The surface covered by the binder is largely helical and greasy, broken up by a few charged side chains and edged by loops rich in proline. The target is a bacterial transcription activator effector binding domain-containing protein from Crenobacter luteus. All structures and binding outcomes described here are computed; none has been measured.

Target sequence: MQHKTVASQLVLFRRECLTIPQVAGFADRHCAAIRDEAARCGLAVAGPWIFVSHGLPDNPDQQYWVDFCLPVAPPLDASLADGAALKELEAFSCISETYKGKLADLFAAGYAPLLREAARAGEQLSGQSREVYWRWLGADSPDNCVEIQFGLSRR

Starting binder sequence: MSEKFKEFEKLIEKGDDESLEKAKELAGELVKESNASLPLKQLYFFLAFYEGEQAKIILEAMADILKQ

Folding the sequences together gives this model.
Amino acid sequence: MQHKTVASQLVLFRRECLTIPQVAGFADRHCAAIRDEAARCGLAVAGPWIFVSHGLPDNPDQQYWVDFCLPVAPPLDASLADGAALKELEAFSCISETYKGKLADLFAAGYAPLLREAARAGEQLSGQSREVYWRWLGADSPDNCVEIQFGLSRR
Amino acid sequence: MSEKFKEFEKLIEKGDDESLEKAKELAGELVKESNASLPLKQLYFFLAFYEGEQAKIILEAMADILKQ
């Protein structure tokens, strides 16, 4: 478990209200749409995909909010990005753990150890979490590299 | 420790599929009876996606938190 502050970032994004089983399908569609928008607007990609969750659901059938985000460099000419779905993704004080492996084990092998350590340390979590996809080779690949981040409450 | 929590730990240690499914039921009861922290609630939610060894890993993490 690592404590860090992630700097604010300019991102292209799509927001969706979805259930956990729907994430892969929406991710495929939204990430394709975001890549097309970046290309159409001449926006340079500046970092890995970031999926932002605004509170996980209480059960698999409950919806929750996700932002699918792609960091981009500021446009040289602001008019080129007119109408683009751009926002400033806020700075993020968090605890973090990097998971390497297939998607199916993300919660048990990635999230669970981090949450256990956070509880042992008495960390106050804000409810926002992020997944940073440093490497994505498909759901079944053991070589994916995903950083899991939980926001800390202010203080 | 409550008698329910002791049974919860025994089921996790036994670790067969039947015992782990019973442990999931007790986990839900223990979460409701506690002033559950966000980590405990999140771990309980994750159980819905797992059986066998992955469920056992999550249940063990929940047991560690509940001991606190």

The binder is a minibinder that meets the target through its third and fourth helices and the loop between them. On helix 3, binder residues L38, P39 and L43 lie along target residues A112, L115, A119 and L125, while F45, A48 and F49 reach the target loop around P57 to P60 and the nearby I20. F46 sits among target L56, F107, Y111 and L115. Y50, in the binder loop, meets the target helix that starts near A104. On helix 4, Q54 hydrogen-bonds to target D105, and D64 forms salt bridges with target R116 and R120. This design is the first template, and each variant is compared with the template current at that point.

## Variant F49A

The substitution replaces a large aromatic residue on binder helix 3 with alanine. The variant ranks far worse, and the template stays unchanged. F49 rests against target I20, P60 and F107; A49 keeps no lasting contact with the target, and the neighboring F46 also loses L115. The likely reason is size: alanine is too short to fill the space that phenylalanine occupies between the target's loop and helix.

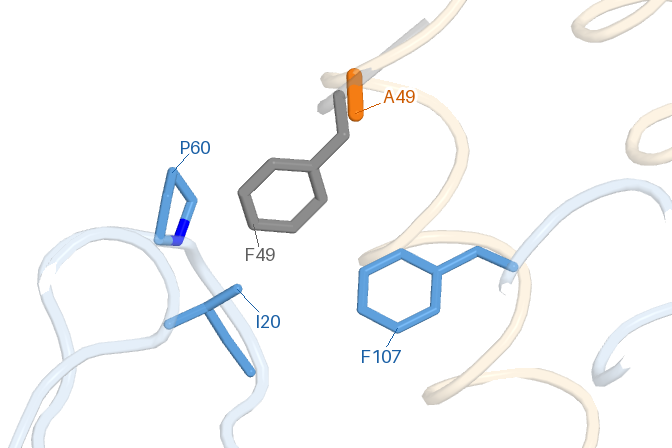
Close-up of F49A, with the old side chain in gray, the new one in orange, and target residues I20, P60 and F107 in blue. In every panel, a dashed line is a polar contact in that particular model; the text counts only contacts that most of the models share.

## Variant L43Y

Here the leucine at position 43, in the middle of binder helix 3, becomes tyrosine. Predicted affinity decreases by a large margin, so L43 is retained. In the template, L43 nestles against target A112 and L115, a small and a medium-sized nonpolar residue. For the variant, the modelling gives no trustworthy placement of the binder, so new contacts cannot be read. A plausible cause is that the aromatic ring is too bulky for this spot.

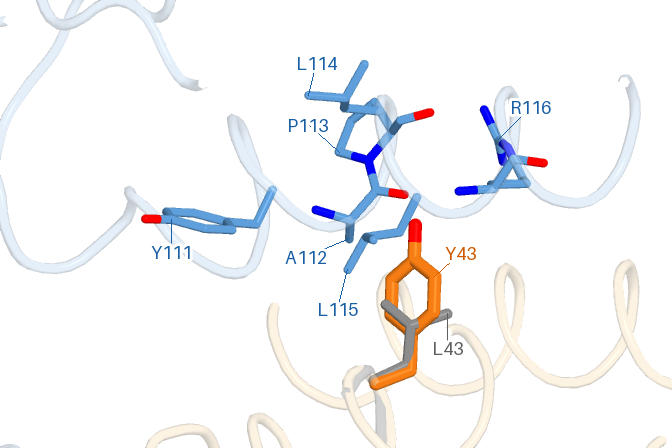
Close-up of L43Y, with the variant laid onto the earlier design's pose, near target residues Y111, A112, P113, L114, L115 and R116.

## Variant F45I

Phenylalanine 45, on the stretch of helix 3 facing the target's proline-rich loop, is exchanged for isoleucine. The variant ranks better and becomes the new template, so I45 is carried forward. F45 touches target I20, P57, D58, N59 and P60; I45 keeps P57, N59 and P60 but gives up I20 and D58. Around it, Q42 gains L115, F49 gains P21 and I57 gains A108, whereas F46 loses L56 and L115 and F49 loses F107. With contacts both won and lost, the picture does not settle the cause, though the smaller nonpolar side chain may simply suit the loop better.

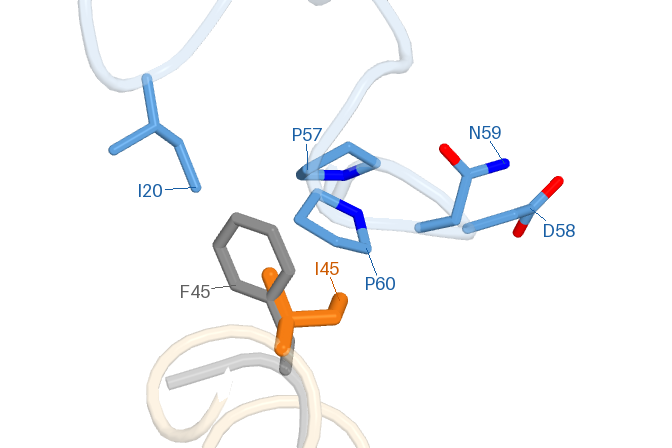
Close-up of F45I, with target residues I20, P57, D58, N59 and P60.

## Variant Q42I

At position 42 of helix 3, a polar glutamine gives way to a nonpolar isoleucine. The score shows about the same rank as before, and the template keeps Q42. Glutamine lies against target L56 and L115; isoleucine holds both and adds F150. Elsewhere, I45 exchanges P57 for D58, and Q54 gains a hydrogen bond to the backbone of A104. The extra nonpolar contact is chemically sensible, but it brings no predicted benefit, perhaps because glutamine already covers the same leucines.

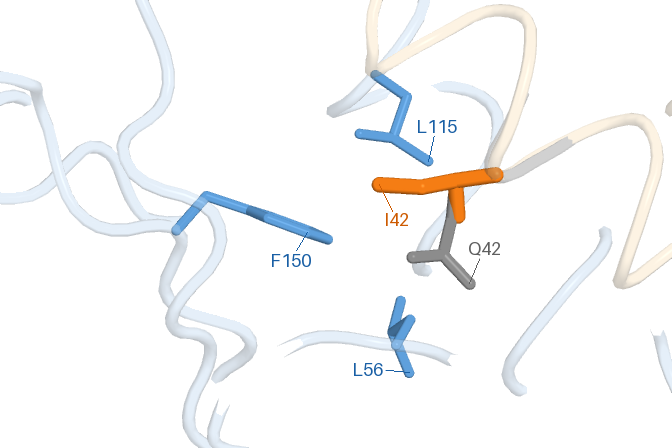
Close-up of Q42I, with target residues L56, L115 and F150.

## Variant F49E

Position 49 is revisited, now with glutamate in place of phenylalanine and I45 present in the template. Predicted affinity is essentially unchanged, and F49 remains. The template's phenylalanine touches target I20, P21 and P60. The glutamate stays against I20 and P21 and takes up F107 while leaving P60. L38 also gains F150, F46 gains I20, and Q54 gains a hydrogen bond to the backbone of A104. Unlike alanine, glutamate is long enough to keep touching the target, which may be why losing the aromatic ring costs little here.

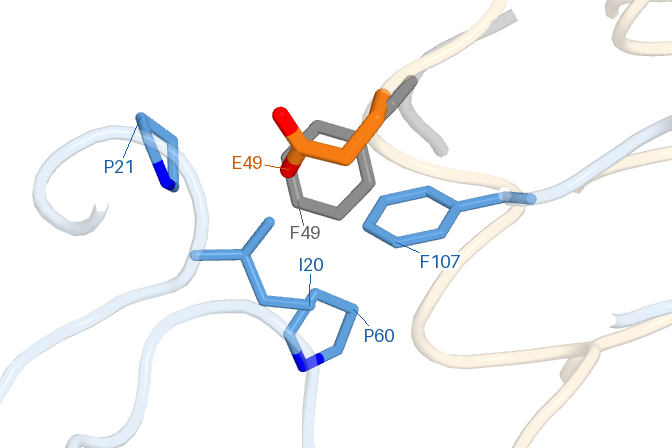
Close-up of F49E, with target residues I20, P21, P60 and F107.

## Variant L43F

Leucine 43 is replaced once more, this time by phenylalanine, which has a ring but no hydroxyl group. The variant is far inferior by the score, and L43 stays in the template. F43 still meets target A112 and L115 and even adds R116. Meanwhile D64 and I65, both on helix 4, lose their packing against R116, although L38 gains F150. Since a purely nonpolar ring fares badly too, ring size is a more likely culprit than tyrosine's polarity.

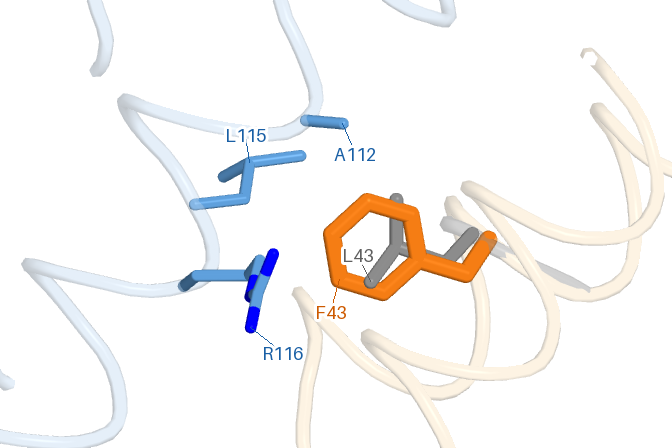
Close-up of L43F, with target residues A112, L115 and R116.

## Variant Y50E

In the loop joining helices 3 and 4, tyrosine 50 is changed to glutamate. This variant ranks better and becomes the template, which now carries I45 and E50 together. The tyrosine side chain hydrogen-bonds to the backbone of target A104, F107 and A108 and lies against F107 and A108. Glutamate keeps only the contact with F107, while F49 regains F107 as well. On contacts alone the substitution looks like a loss, so the modelled interface does not explain the gain.

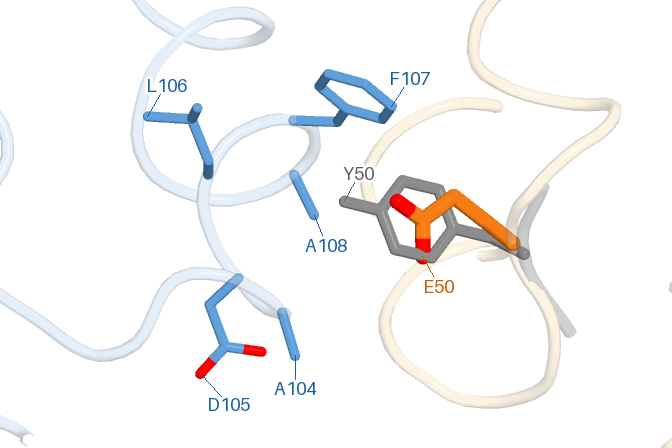
Close-up of Y50E, with target residues A104, D105, L106, F107 and A108.

## Variant F46Q

Phenylalanine 46, on helix 3, becomes glutamine, trading an aromatic ring for a polar chain. The rank barely moves, and F46 is kept. Both side chains rest against target F107 and Y111. L38 and Q42 each pick up F150, while I45 lets go of P57. Glutamine is still long enough to cover the two aromatic target residues, which may account for the lack of change.

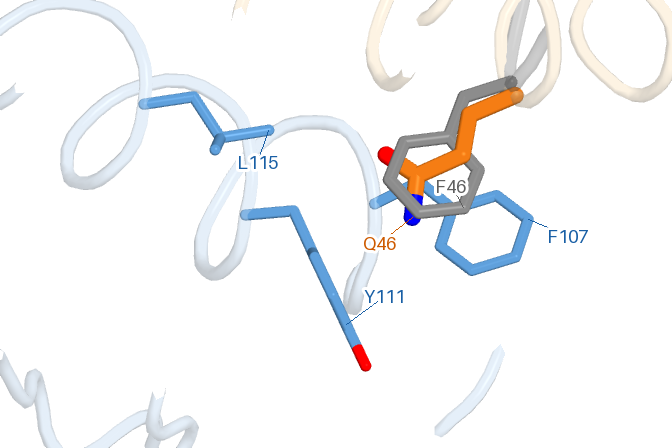
Close-up of F46Q, with target residues F107, Y111 and L115.

## Variant A61W

On helix 4, the small alanine 61 is swapped for tryptophan, the largest side chain available. The variant ranks worse, and A61 remains in the template. Alanine touches target R116; tryptophan touches R116 and A112 as well. In exchange, D64, which lies one helical turn further on, no longer packs against R116. The bulky ring may crowd this part of the interface and disturb the acidic residue's hold on the arginine.

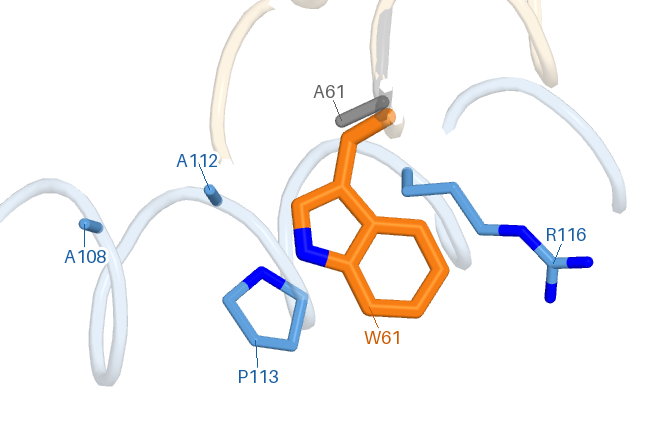
Close-up of A61W, with target residues A108, A112, P113 and R116.

## Variant E60N

Glutamate 60, also on helix 4, becomes asparagine, which removes a negative charge. By the score the variant is level with the template, and E60 is retained. Neither side chain makes a lasting contact with the target. A residue that does not touch the target has little to lose directly, and the missing charge appears to matter little.

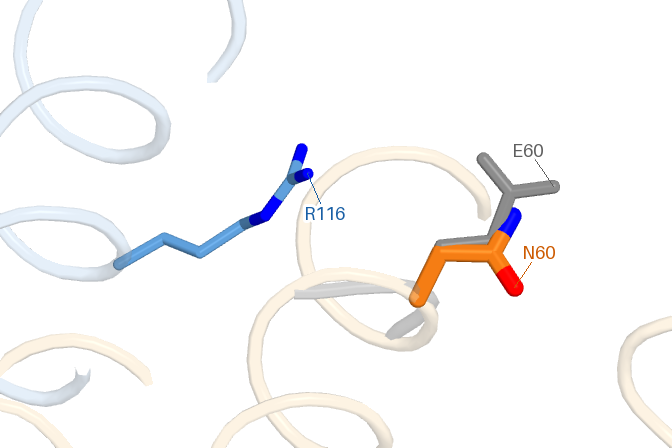
Close-up of E60N, with target residue R116.

## Variant I57Y

Isoleucine 57, near the start of helix 4, is replaced by tyrosine. Predicted affinity holds steady, and I57 stays. Before and after, the residue lies against target A108. The small alanine seems to accept either an aliphatic or an aromatic partner, and tyrosine's added size and hydroxyl group bring no new contact.

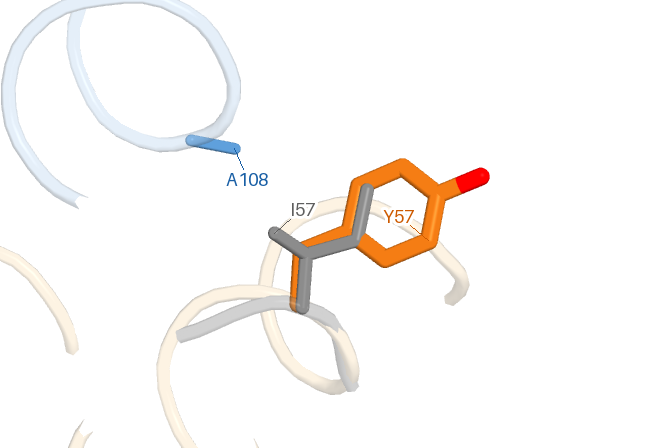
Close-up of I57Y, with target residue A108.

## Variant A48L

Alanine 48, on helix 3, is enlarged to leucine. The outcome is about the same, and the template keeps A48. Both residues meet target P60. Nearby, I45 loses P57 and F49 loses F107. The larger nonpolar side chain might be expected to cover more of the loop, but any such benefit may be offset by these losses.

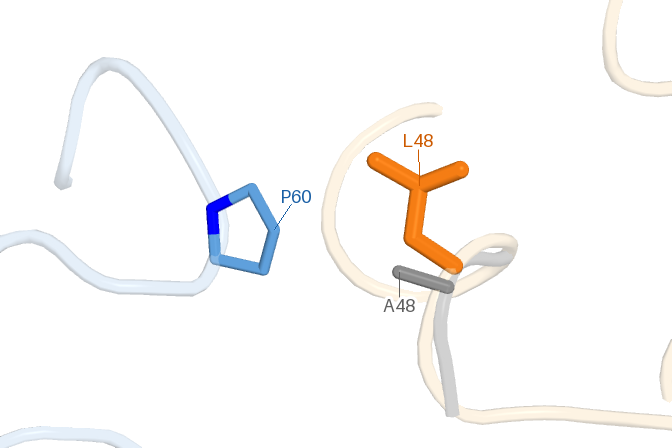
Close-up of A48L, with target residue P60.

## Variant I58V

Isoleucine 58, on helix 4, is trimmed to valine. The variant and the template are nearly indistinguishable in rank, and I58 is kept. Isoleucine touches target F107 and A108; valine retains A108 but not F107. At the end of the binder, Q68 gains a hydrogen bond to the backbone of R120. Valine is nonpolar like isoleucine and only slightly smaller, so a small effect is unsurprising.

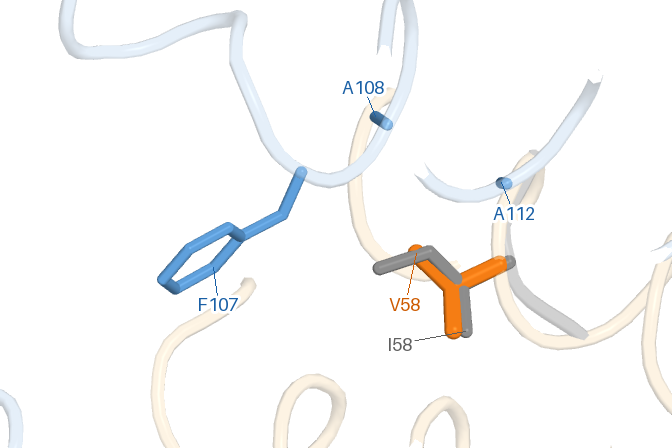
Close-up of I58V, with target residues F107, A108 and A112.

## Variant P39Y

Proline 39, close to the start of helix 3, is changed to tyrosine. The variant ranks worse, and P39 stays in the template. Proline sits against target L115, A119 and L125. Tyrosine keeps all of these, adds A118 and forms a hydrogen bond to the backbone of E123, while D64 gains a salt bridge with R120. The added contacts point the opposite way from the outcome, so the interface does not explain it; one possibility is that the larger, more flexible side chain is a poorer fit than compact proline.

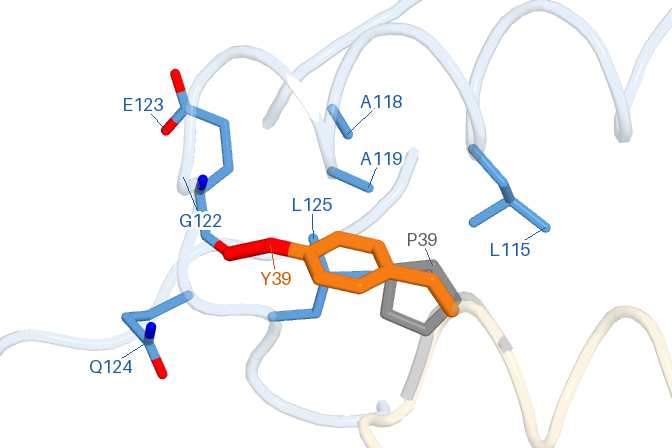
Close-up of P39Y, with target residues L115, A118, A119, G122, E123, Q124 and L125.

## Variant E60D

Glutamate 60 is tested again, this time as aspartate, which keeps the charge on a shorter side chain. No meaningful change in predicted affinity follows, and E60 remains. As with asparagine, neither the old nor the new residue has a lasting contact with the target. Length and charge both appear to have little influence at this position.

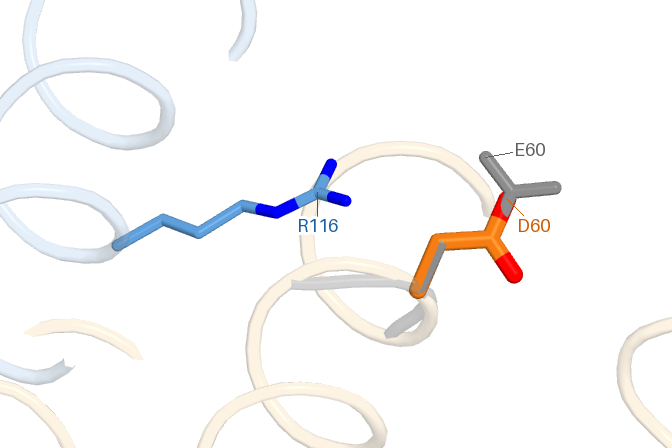
Close-up of E60D, with target residue R116.

## Variant D64E

Aspartate 64, on helix 4, is lengthened to glutamate with its negative charge intact. The two designs rank about equally, and D64 is retained. Each acid packs against target R116 and forms a salt bridge with it. Opposite charges attract, and either acid appears able to supply that pairing.

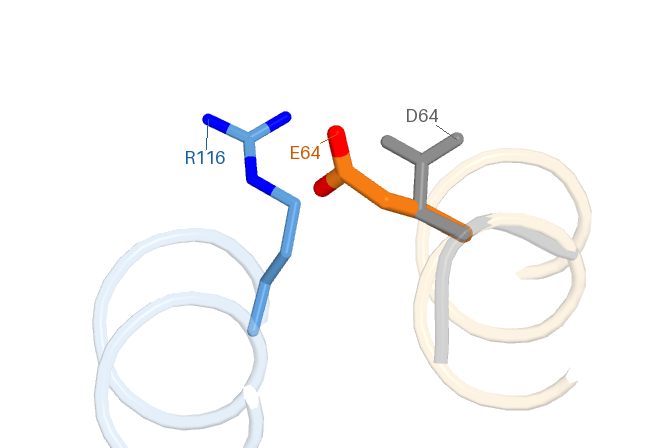
Close-up of D64E, with target residue R116.

## Variant L38F

Leucine 38, at the start of the helix 3 contact surface, becomes phenylalanine. The variant scores on a par with the template, which keeps L38. Leucine touches target L125; phenylalanine also reaches G127 and F150. The larger nonpolar ring extends the contact, yet this wider reach is not reflected in the predicted binding.

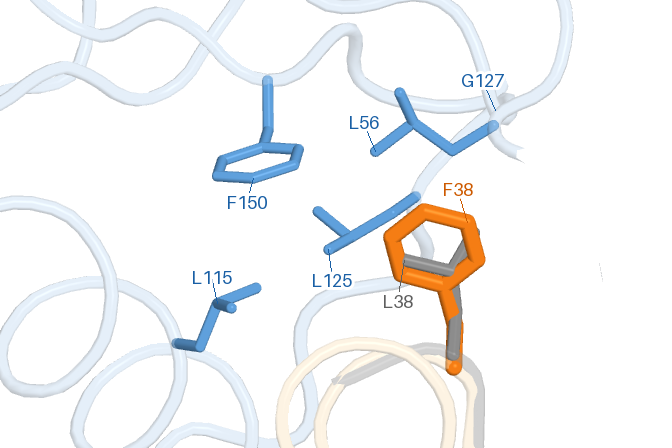
Close-up of L38F, with target residues L56, L115, L125, G127 and F150.

## Variant Q54L

Glutamine 54, at the beginning of helix 4, is replaced by leucine, which cannot form a side-chain hydrogen bond. Its rank is about the same, and Q54 stays. Glutamine hydrogen-bonds to target D105 and lies against A108; leucine keeps only A108, and I45 loses P57. The hydrogen bond therefore seems to contribute little in the prediction, perhaps because the nonpolar contact with A108 survives.

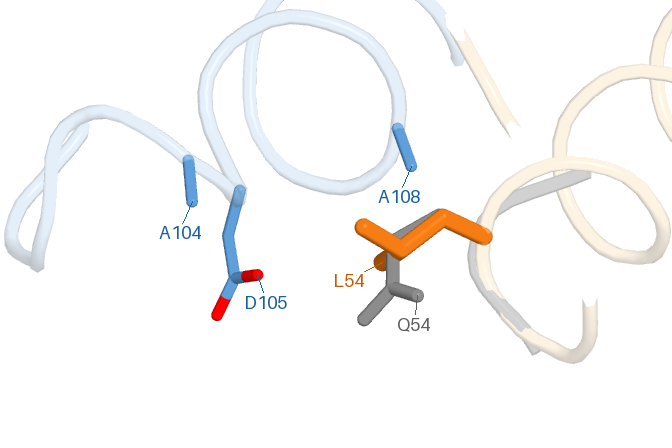
Close-up of Q54L, with target residues A104, D105 and A108.

## Variant P39L

Proline 39 is replaced a second time, now by nonpolar leucine. The variant is inferior by the score, and P39 remains. Leucine holds on to target L115, A119 and L125 and adds A118; Q42 gains F150 and D64 gains a salt bridge with R120. Again, more contact accompanies a worse rank. Because polar tyrosine and nonpolar leucine both fall behind, polarity alone is an unlikely cause, and proline's compact, rigid shape may be what counts.

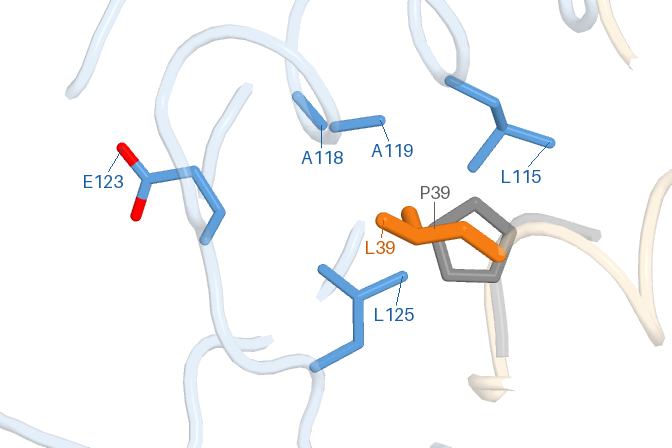
Close-up of P39L, with target residues L115, A118, A119, E123 and L125.

## The best design and what the target wants

The best design overall is the template carrying F45I and Y50E, and it ranks far better than the starting binder.

Final binder sequence: MSEKFKEFEKLIEKGDDESLEKAKELAGELVKESNASLPLKQLYIFLAFEEGEQAKIILEAMADILKQ

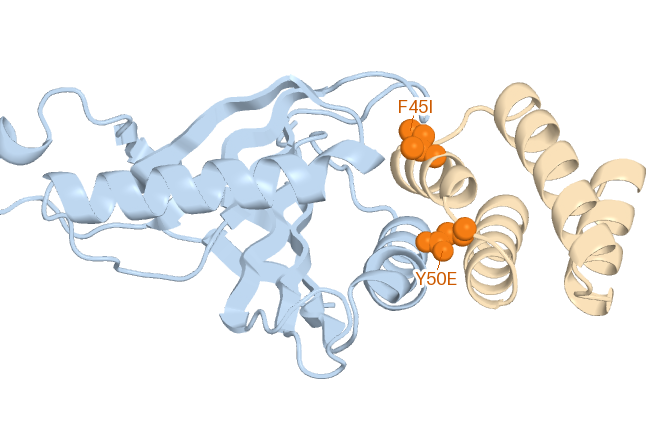
The whole final complex, with the target in pale blue, the binder in pale orange, and the substituted side chains I45 and E50 as orange spheres.

The predictions favor a nonpolar helix 3 whose side chains are matched in size to the target. Position 43 is the most demanding: leucine suits target A112 and L115, and both aromatic replacements rank far worse. Position 39 favors proline beside L115, A119 and L125, even though larger residues there make more contacts.

Position 49 needs a side chain long enough to reach I20 and its neighbors. Alanine fails badly, while glutamate roughly matches phenylalanine, although these two substitutions are tested on different templates. At position 45, facing the target's proline-rich loop, isoleucine is preferred to phenylalanine. At position 50, glutamate is preferred to tyrosine, for reasons the contacts leave open.

On helix 4, an acid at position 64 pairs with target R116, and aspartate and glutamate serve equally well; no variant removes the charge, so its importance is untested. Position 61 is better small, as tryptophan ranks worse. Positions 38, 42, 46, 48, 54, 57, 58 and 60 tolerate the substitutions tried, which makes them reasonable places to adjust other properties.

The main things to avoid are aromatic rings at position 43, the loss of side-chain reach at position 49, and the assumption that more contacts mean better predicted binding.